Target, a UPF0033 domain-containing protein from Chryseobacterium: METDFSILDVSGETCPIPVLRLKKILKTMPTGDRIKLIATDPNTKTDVQRFCQNGKSNLLEYSEHEGIYSFLILKV

Starting design, a 93-residue minibinder: HLSAKEAIKEIKKIFKKYENGDGKYFINAALRLVFKNRVVLKGLDYKKLEKMKPIDGASRVIAALDIETDSDEDMKFLDKAAFFLAKYKAHHQ

Folding the sequences together gives this model.
Amino acid sequence: METDFSILDVSGETCPIPVLRLKKILKTMPTGDRIKLIATDPNTKTDVQRFCQNGKSNLLEYSEHEGIYSFLILKV
Amino acid sequence: HLSAKEAIKEIKKIFKKYENGDGKYFINAALRLVFKNRVVLKGLDYKKLEKMKPIDGASRVIAALDIETDSDEDMKFLDKAAFFLAKYKAHHQ
């Protein structure tokens, strides 16, 4: 229950790959499901923020630690 | 003043023309299209784009175009272009 989200690990991938892969998976997810994106490219924060502003998903949580960026995203 | 959809259409033509050559030709032509036509894309900072290495700028353009489209056909092309750019970047690092 507390771990009922998918994980997409795009560590080592650079722009534009992380957001392209995220978008592909989100298109197949049911509304209300969550996905955790793990990335190492700092551009990913900008791309995810812009993607979520287009209204198809919400960024619920963001953290960064030692070059690892984590995003919890809700399919809307 | 091109839309994202119109820009993707033009970038497909550029990709077909240059996909079998040196990657710099696709990169430079795609960037020239975007700058000349001032393509309207959310979150694309033209001032930053001008200062980036061409490969990084082209990568930002592909990401911005993908964010704007819901077309499966366009997303399939943008995926192909993204892998082309990744391949180029790997050879130049």
């Amino acid at each position: 229950m507390e771990t009922d989200f998918s994980i997409l690990d795009v560590s080592g991938e650079t722009c534009p790959i992380p957001v392209l892969r995220l978008k592909k998976i989100l298109k197949t997810m049911p509304t209300g499901d969550r996905i955790k994106l793990i990335a190492t490219d700092p551009n990913t924060k900008t791309d995810v923020q812009r993607f979520c502003q287009n209204g198809k998903s919400n960024l619920l949580e963001y953290s960064e630690h030692e070059g690892i960026y984590s995003f919890l995203i809700l399919k809307v | 003043h091109l839309s994202a959809k119109e820009a993707i259409k033009e970038i497909k033509k550029i990709f077909k023309k240059y996909e079998n050559g040196d990657g710099k030709y696709f990169i430079n032509a795609a960037l020239r299209l975007v700058f000349k036509n001032r393509v309207v894309l959310k979150g694309l900072d033209y001032k930053k784009l001008e200062k980036m290495k061409p490969i990084d700028g082209a990568s930002r353009v592909i990401a911005a175009l993908d964010i704007e489209t819901d077309s499966d056909e366009d997303m399939k092309f943008l995926d192909k272009a993204a892998f082309f750019l990744a391949k180029y970047k790997a050879h130049h690092q």

The site comprises a target loop (Thr14, Cys15, Pro16) and neighboring helices bearing nonpolar Ile17, Val19, Leu20 and Phe51 alongside charged Lys23, Lys24, Lys27, Asp47 and Arg50. The binder faces it mainly with helices 4 and 5.

All structures and outcomes here are computed; no binding has been measured. Each variant makes one substitution in the reference, the best binder design so far, initially the starting design.

## Variant 1: Lys89→Arg

Problem. Lys89, in binder helix 5, hydrogen-bonds to target Thr14. True or false: Lys89→Arg is predicted to outperform the reference.

Solution. False, they roughly tie. Arginine keeps the bond and rests against Thr14, so one long, positive donor apparently stands in for another. Lysine stays.

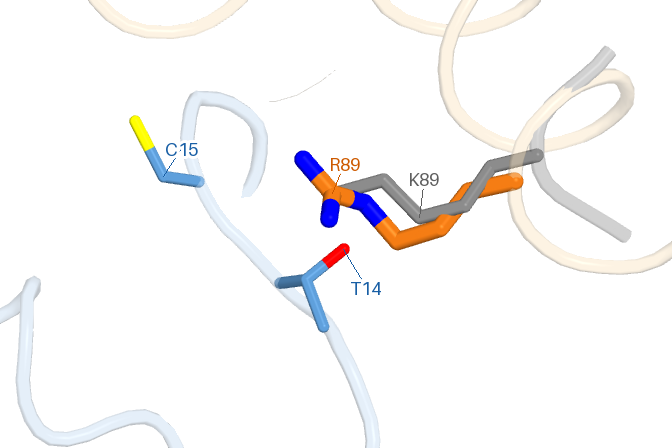
Lys89→Arg beside target Thr14 and Cys15, with the old side chain gray, the new one orange and target residues blue. The close-ups each come from a single predicted structure, whose polar contacts are dashed; a bond that most other predictions lack is treated as absent in the text.

## Variant 2: Lys89→Tyr

Problem. An aromatic ring replaces the lysine bonded to target Thr14. True or false: Lys89→Tyr weakens predicted binding.

Solution. True, greatly, and lysine stays. The binder cannot be placed reliably on the target, so contacts offer no explanation.

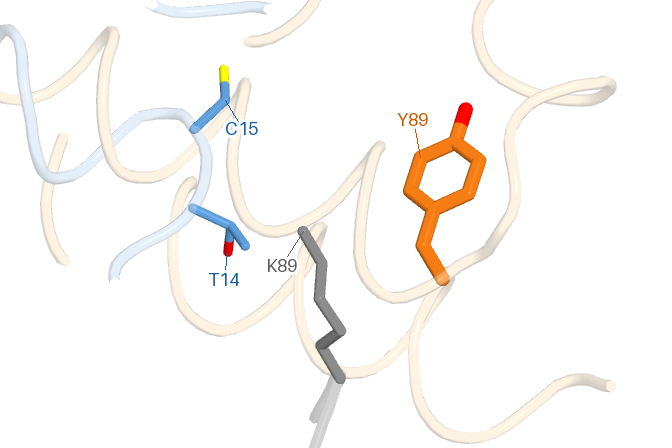
Lys89→Tyr laid onto the reference's pose, near target Thr14 and Cys15.

## Variant 3: Ala86→Glu

Problem. Ala86, in binder helix 5, makes no consistent target contact. What is the net effect of Ala86→Glu on modelled binding?

Solution. A large gain, making this the new reference. Glutamate hydrogen-bonds to target Thr14 and lies against Ile17. Binder Lys89 adds a bond to the backbone of target Cys15, and binder Arg60 no longer sits near the like charge of target Arg50. The longer, polar side chain probably helps secure a loop that alanine cannot reach.

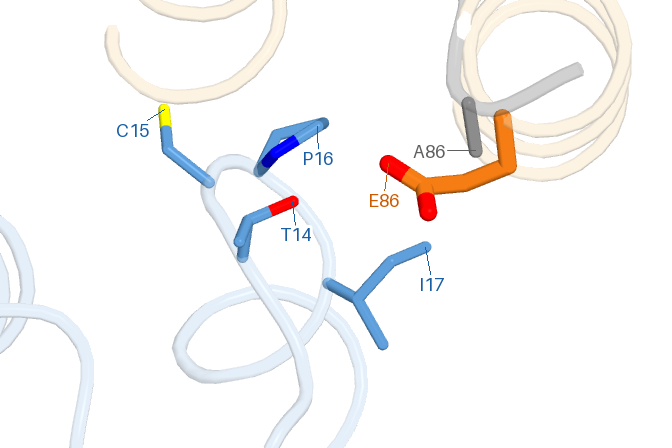
Ala86→Glu with target Thr14, Cys15, Pro16 and Ile17.

## Variant 4: Asp66→Pro

Problem. Asp66, in binder helix 4, touches target Leu20, and its backbone hydrogen-bonds to target Lys23. Which is expected to bind more tightly, Asp66→Pro or the reference?

Solution. The reference, by far, so it stands. Proline holds no lasting contact, and binder Ile67 loses target Val19, Asp47 and Phe51, although new contacts form elsewhere. Proline lacks the amide hydrogen a helix needs and likely distorts this stretch.

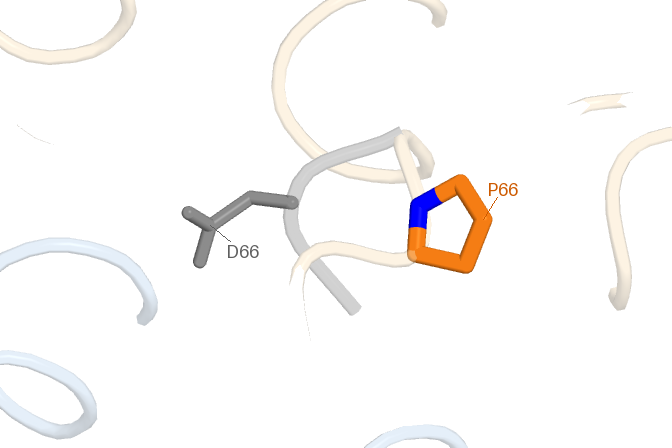
Asp66→Pro with the old binder laid onto the new pose and no target residue near enough to draw.

## Variant 5: Lys89→Arg

Problem. Binder Lys89 now bonds to both target Thr14 and the Cys15 backbone. Suppose Lys89→Arg is swapped in here. Would that upgrade predicted binding?

Solution. No, it is more of a wash, and lysine stays. Arginine only grazes those residues, and binder Glu86 loses target Ile17. The contacts do not explain why this costs so little.

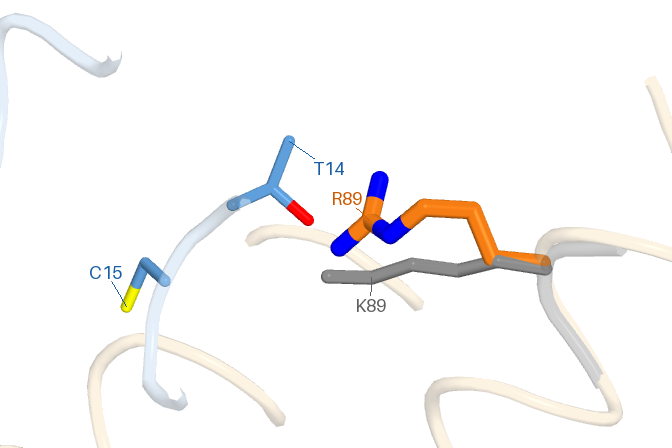
Lys89→Arg near target Thr14 and Cys15.

## Variant 6: Met75→Asp

Problem. Met75, in binder helix 5, lies against target Lys23 and Lys27. Does Met75→Asp leave computed binding better or worse?

Solution. Neither, so methionine stays. Aspartate forms salt bridges with both lysines, and binder Asp66 gains one with target Lys23. These pairs may only repay the lost packing and the cost of stripping water from charges.

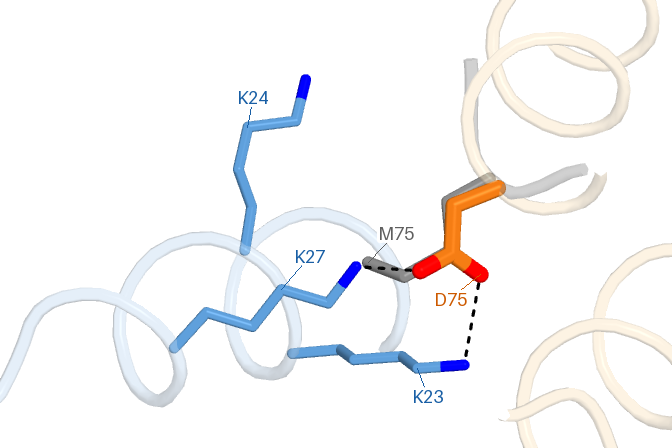
Met75→Asp with target Lys23, Lys24 and Lys27.

## Variant 7: Ile67→Ala

Problem. Ile67, in binder helix 4, nestles against target Val19, Asp47 and Phe51. True or false: Ile67→Ala is expected to bind better than the reference.

Solution. False, it falls far behind, and isoleucine stays. Alanine merely brushes target Arg50, Phe51 and Asn54, while binder Glu86 loses target Ile17. A methyl group probably leaves too much of this partly nonpolar surface uncovered.

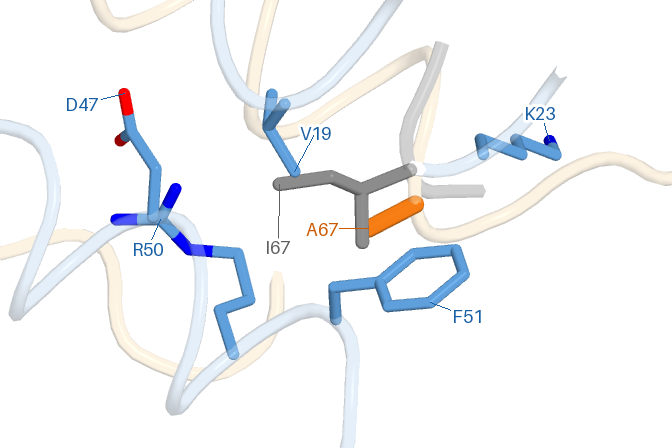
Ile67→Ala among target Val19, Lys23, Asp47, Arg50 and Phe51.

## Variant 8: Lys89→Tyr

Problem. With Glu86 present, binder Lys89 bonds to target Thr14 and Cys15. True or false: Lys89→Tyr weakens modelled binding in this setting.

Solution. True, by a wide margin, so lysine stays. Tyrosine finds no stable partner, and binder Glu86 slips off target Ile17. Beyond the lost bonds, the bulky ring may fit poorly beside the loop.

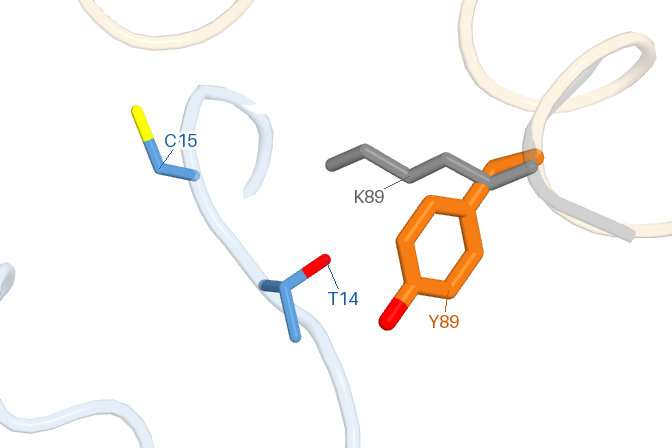
Lys89→Tyr beside target Thr14 and Cys15.

## Variant 9: Glu86→Val

Problem. Binder Glu86 bonds to target Thr14 and touches Ile17. What net effect on binding is predicted for Glu86→Val?

Solution. A loss, so glutamate stays. Valine still meets target Ile17, but its side chain cannot hydrogen-bond, and binder Lys89 loses its bond to target Cys15. This reference seems to rely on that polar network.

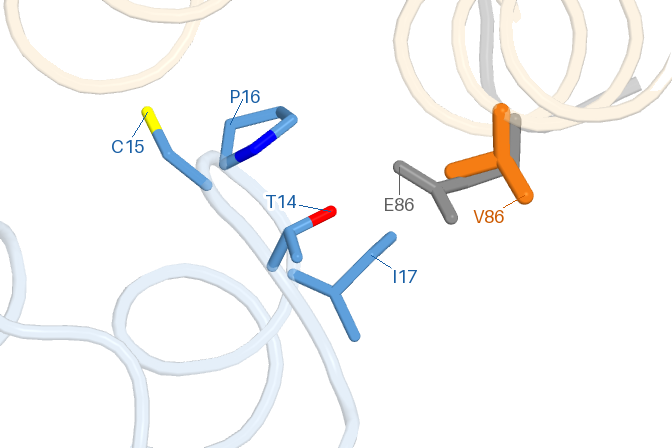
Glu86→Val with target Thr14, Cys15, Pro16 and Ile17.

## Variant 10: Ala64→Leu

Problem. Ala64, in binder helix 4, has no regular target partner. Compare Ala64→Leu with the reference: which has the tighter computed binding?

Solution. Neither; they look equivalent, and alanine stays. Leucine just skims target Asp47 and Arg50, probably burying too little surface to matter.

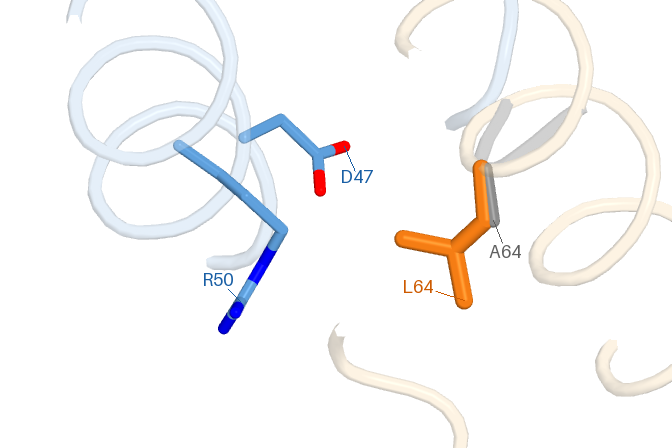
Ala64→Leu near target Asp47 and Arg50.

## Variant 11: Asp66→Ile

Problem. Binder Asp66 touches target Leu20 and bonds through its own backbone to target Lys23. Suppose Asp66→Ile is swapped in. Would that upgrade predicted binding?

Solution. Yes, greatly, and this becomes the reference. Isoleucine keeps both contacts. Binder Asp79 and Phe83 now also meet target Leu20, and Phe83 reaches target Ile17, though binder Met75 loses target Lys27. Replacing a charge with hydrocarbon likely lets both helices settle around the nonpolar patch.

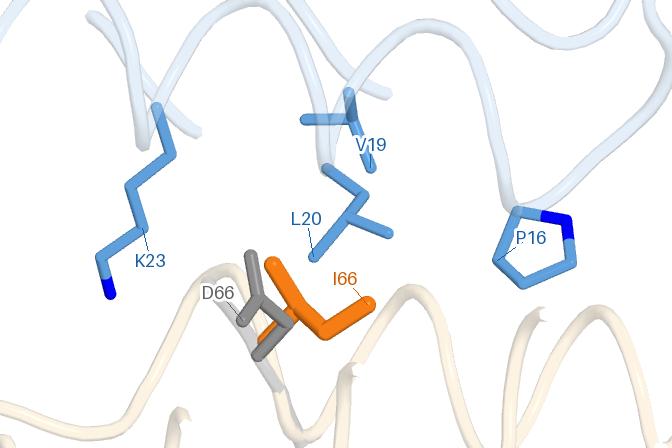
Asp66→Ile with target Pro16, Val19, Leu20 and Lys23.

## Variant 12: Glu86→Tyr

Problem. In the new reference, binder Glu86 only grazes target Thr14 and Ile17. Say whether Glu86→Tyr leaves modelled binding better or worse.

Solution. Neither; it looks about equal, and glutamate stays. Tyrosine leans on target Glu13 and Ile17, and the backbone of binder Ile67 bonds to target Asn54. The ring's contacts may be too peripheral to add much.

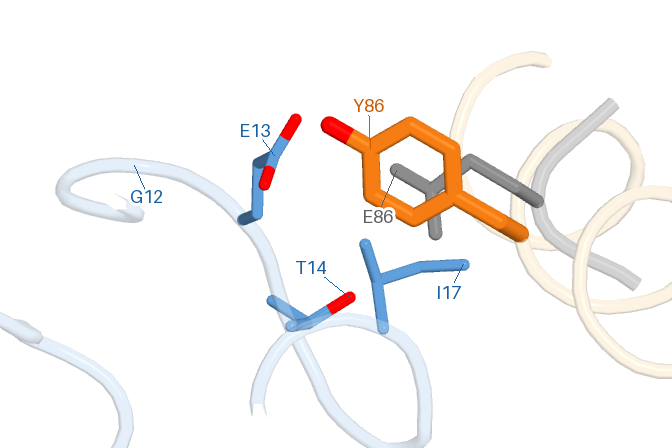
Glu86→Tyr with target Gly12, Glu13, Thr14 and Ile17.

## Variant 13: Lys89→Glu

Problem. Binder Lys89 still bonds to target Thr14 and Cys15. True or false: the charge reversal Lys89→Glu is predicted to outperform the reference.

Solution. False, they come out about level, and lysine stays. Glutamate scarcely reaches target Thr14, and binder Glu86 nears the like charge of target Glu13, while binder Ile67 gains a backbone bond to target Asn54. Packing around binder Ile66 may make the loop bonds dispensable.

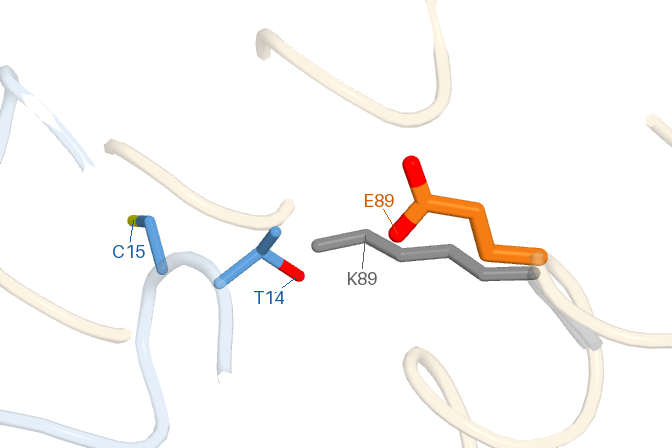
Lys89→Glu beside target Thr14 and Cys15.

## Variant 14: Lys89→Ser

Problem. A short side chain replaces the lysine bonded to target Thr14 and Cys15. True or false: Lys89→Ser weakens computed binding.

Solution. False; it barely shifts, and the reference stands. Serine makes no lasting contact, while binder Ile67 again bonds to target Asn54. This suggests that tyrosine's trouble here is bulk, although it is tried only in references lacking Ile66.

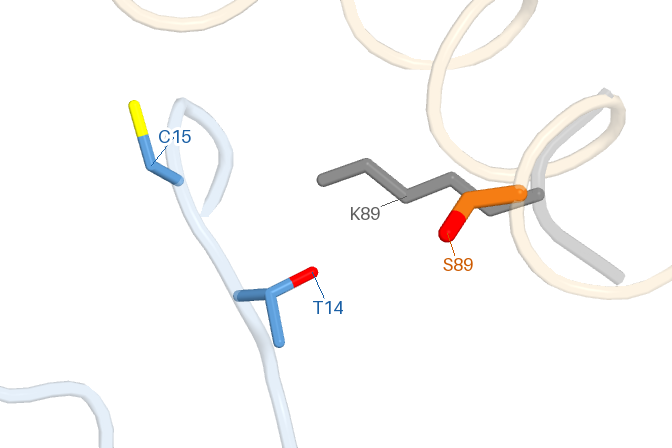
Lys89→Ser near target Thr14 and Cys15.

## Variant 15: Glu86→Val

Problem. With Ile66 present, binder Glu86 lightly touches target Thr14 and Ile17. What is the net effect of Glu86→Val on predicted binding now?

Solution. Essentially none, and glutamate stays. Valine rests on target Ile17, and binder Arg60 gains a hydrogen bond to target Asn43. Unlike in variant 9, glutamate has no firm bond to give up, which may explain the difference.

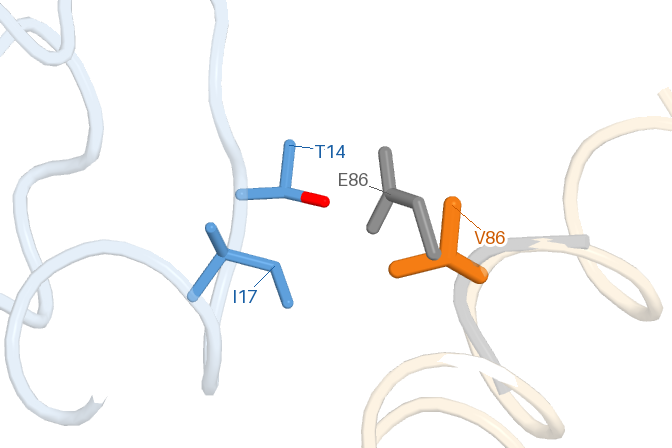
Glu86→Val beside target Thr14 and Ile17.

## Variant 16: Ile67→Tyr

Problem. Binder Ile67 sits against target Val19, Asp47, Arg50 and Phe51. Which is expected to bind more tightly, Ile67→Tyr or the reference?

Solution. The reference, by a large margin, so isoleucine stays. Tyrosine touches target Arg50 and Phe51 and hydrogen-bonds to Asn54 and the Arg50 backbone, while its own backbone bonds to target Lys23. However, it leaves target Val19 and Asp47, and binder Asp70 loses its salt bridge to target Lys56. The added bonds apparently cannot offset a poorer fit.

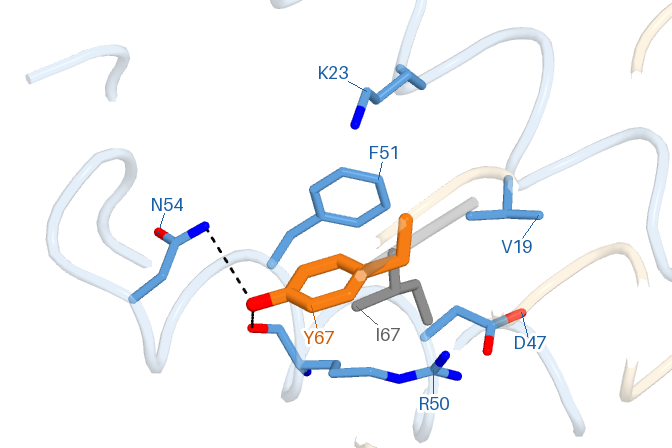
Ile67→Tyr among target Val19, Lys23, Asp47, Arg50, Phe51 and Asn54.

## What the predictions favor

The best design carries Ala86→Glu and Asp66→Ile. Its interface is confidently modelled, and its predicted binding is far better than the starting design's.

Final sequence: HLSAKEAIKEIKKIFKKYENGDGKYFINAALRLVFKNRVVLKGLDYKKLEKMKPIDGASRVIAALIIETDSDEDMKFLDKAAFFLEKYKAHHQ

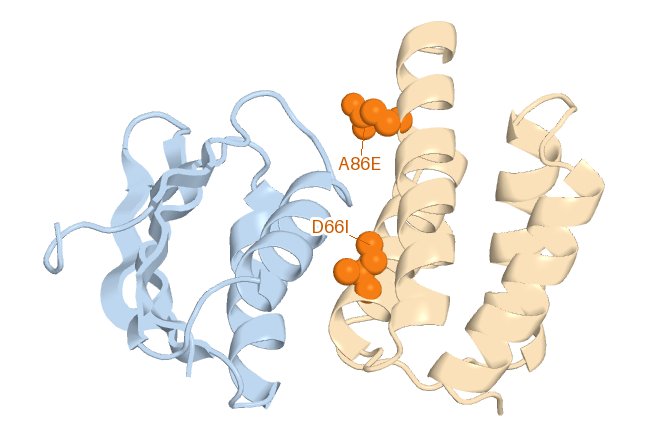
The final complex, with the target pale blue, the binder pale orange and side chains that differ from the start as orange spheres.

The predictions favor a nonpolar center, with isoleucine at binder position 66 against target Leu20 and at 67 against target Val19 and Phe51. Binder Ile62 and Ala63 cover target Pro16, and binder Phe83 covers target Ile17 and Leu20. Around them, binder Arg60, Asp70, Asp72 and Asp79 pair with target Asp47, Lys56, Lys27 and Lys24, respectively, though no variant tests these supporting residues. Extra salt bridges from binder position 75, or leucine at 64, bring no clear gain.

Near the target loop, glutamate is favored at binder position 86 while 66 is aspartate. With Ile66 present, valine or tyrosine does about as well there, and binder Lys89 can give way to serine or glutamate. The choices to avoid in the binder, according to the predictions, are proline or aspartate at 66, a side chain as small as alanine or as large as tyrosine at 67, and tyrosine at 89.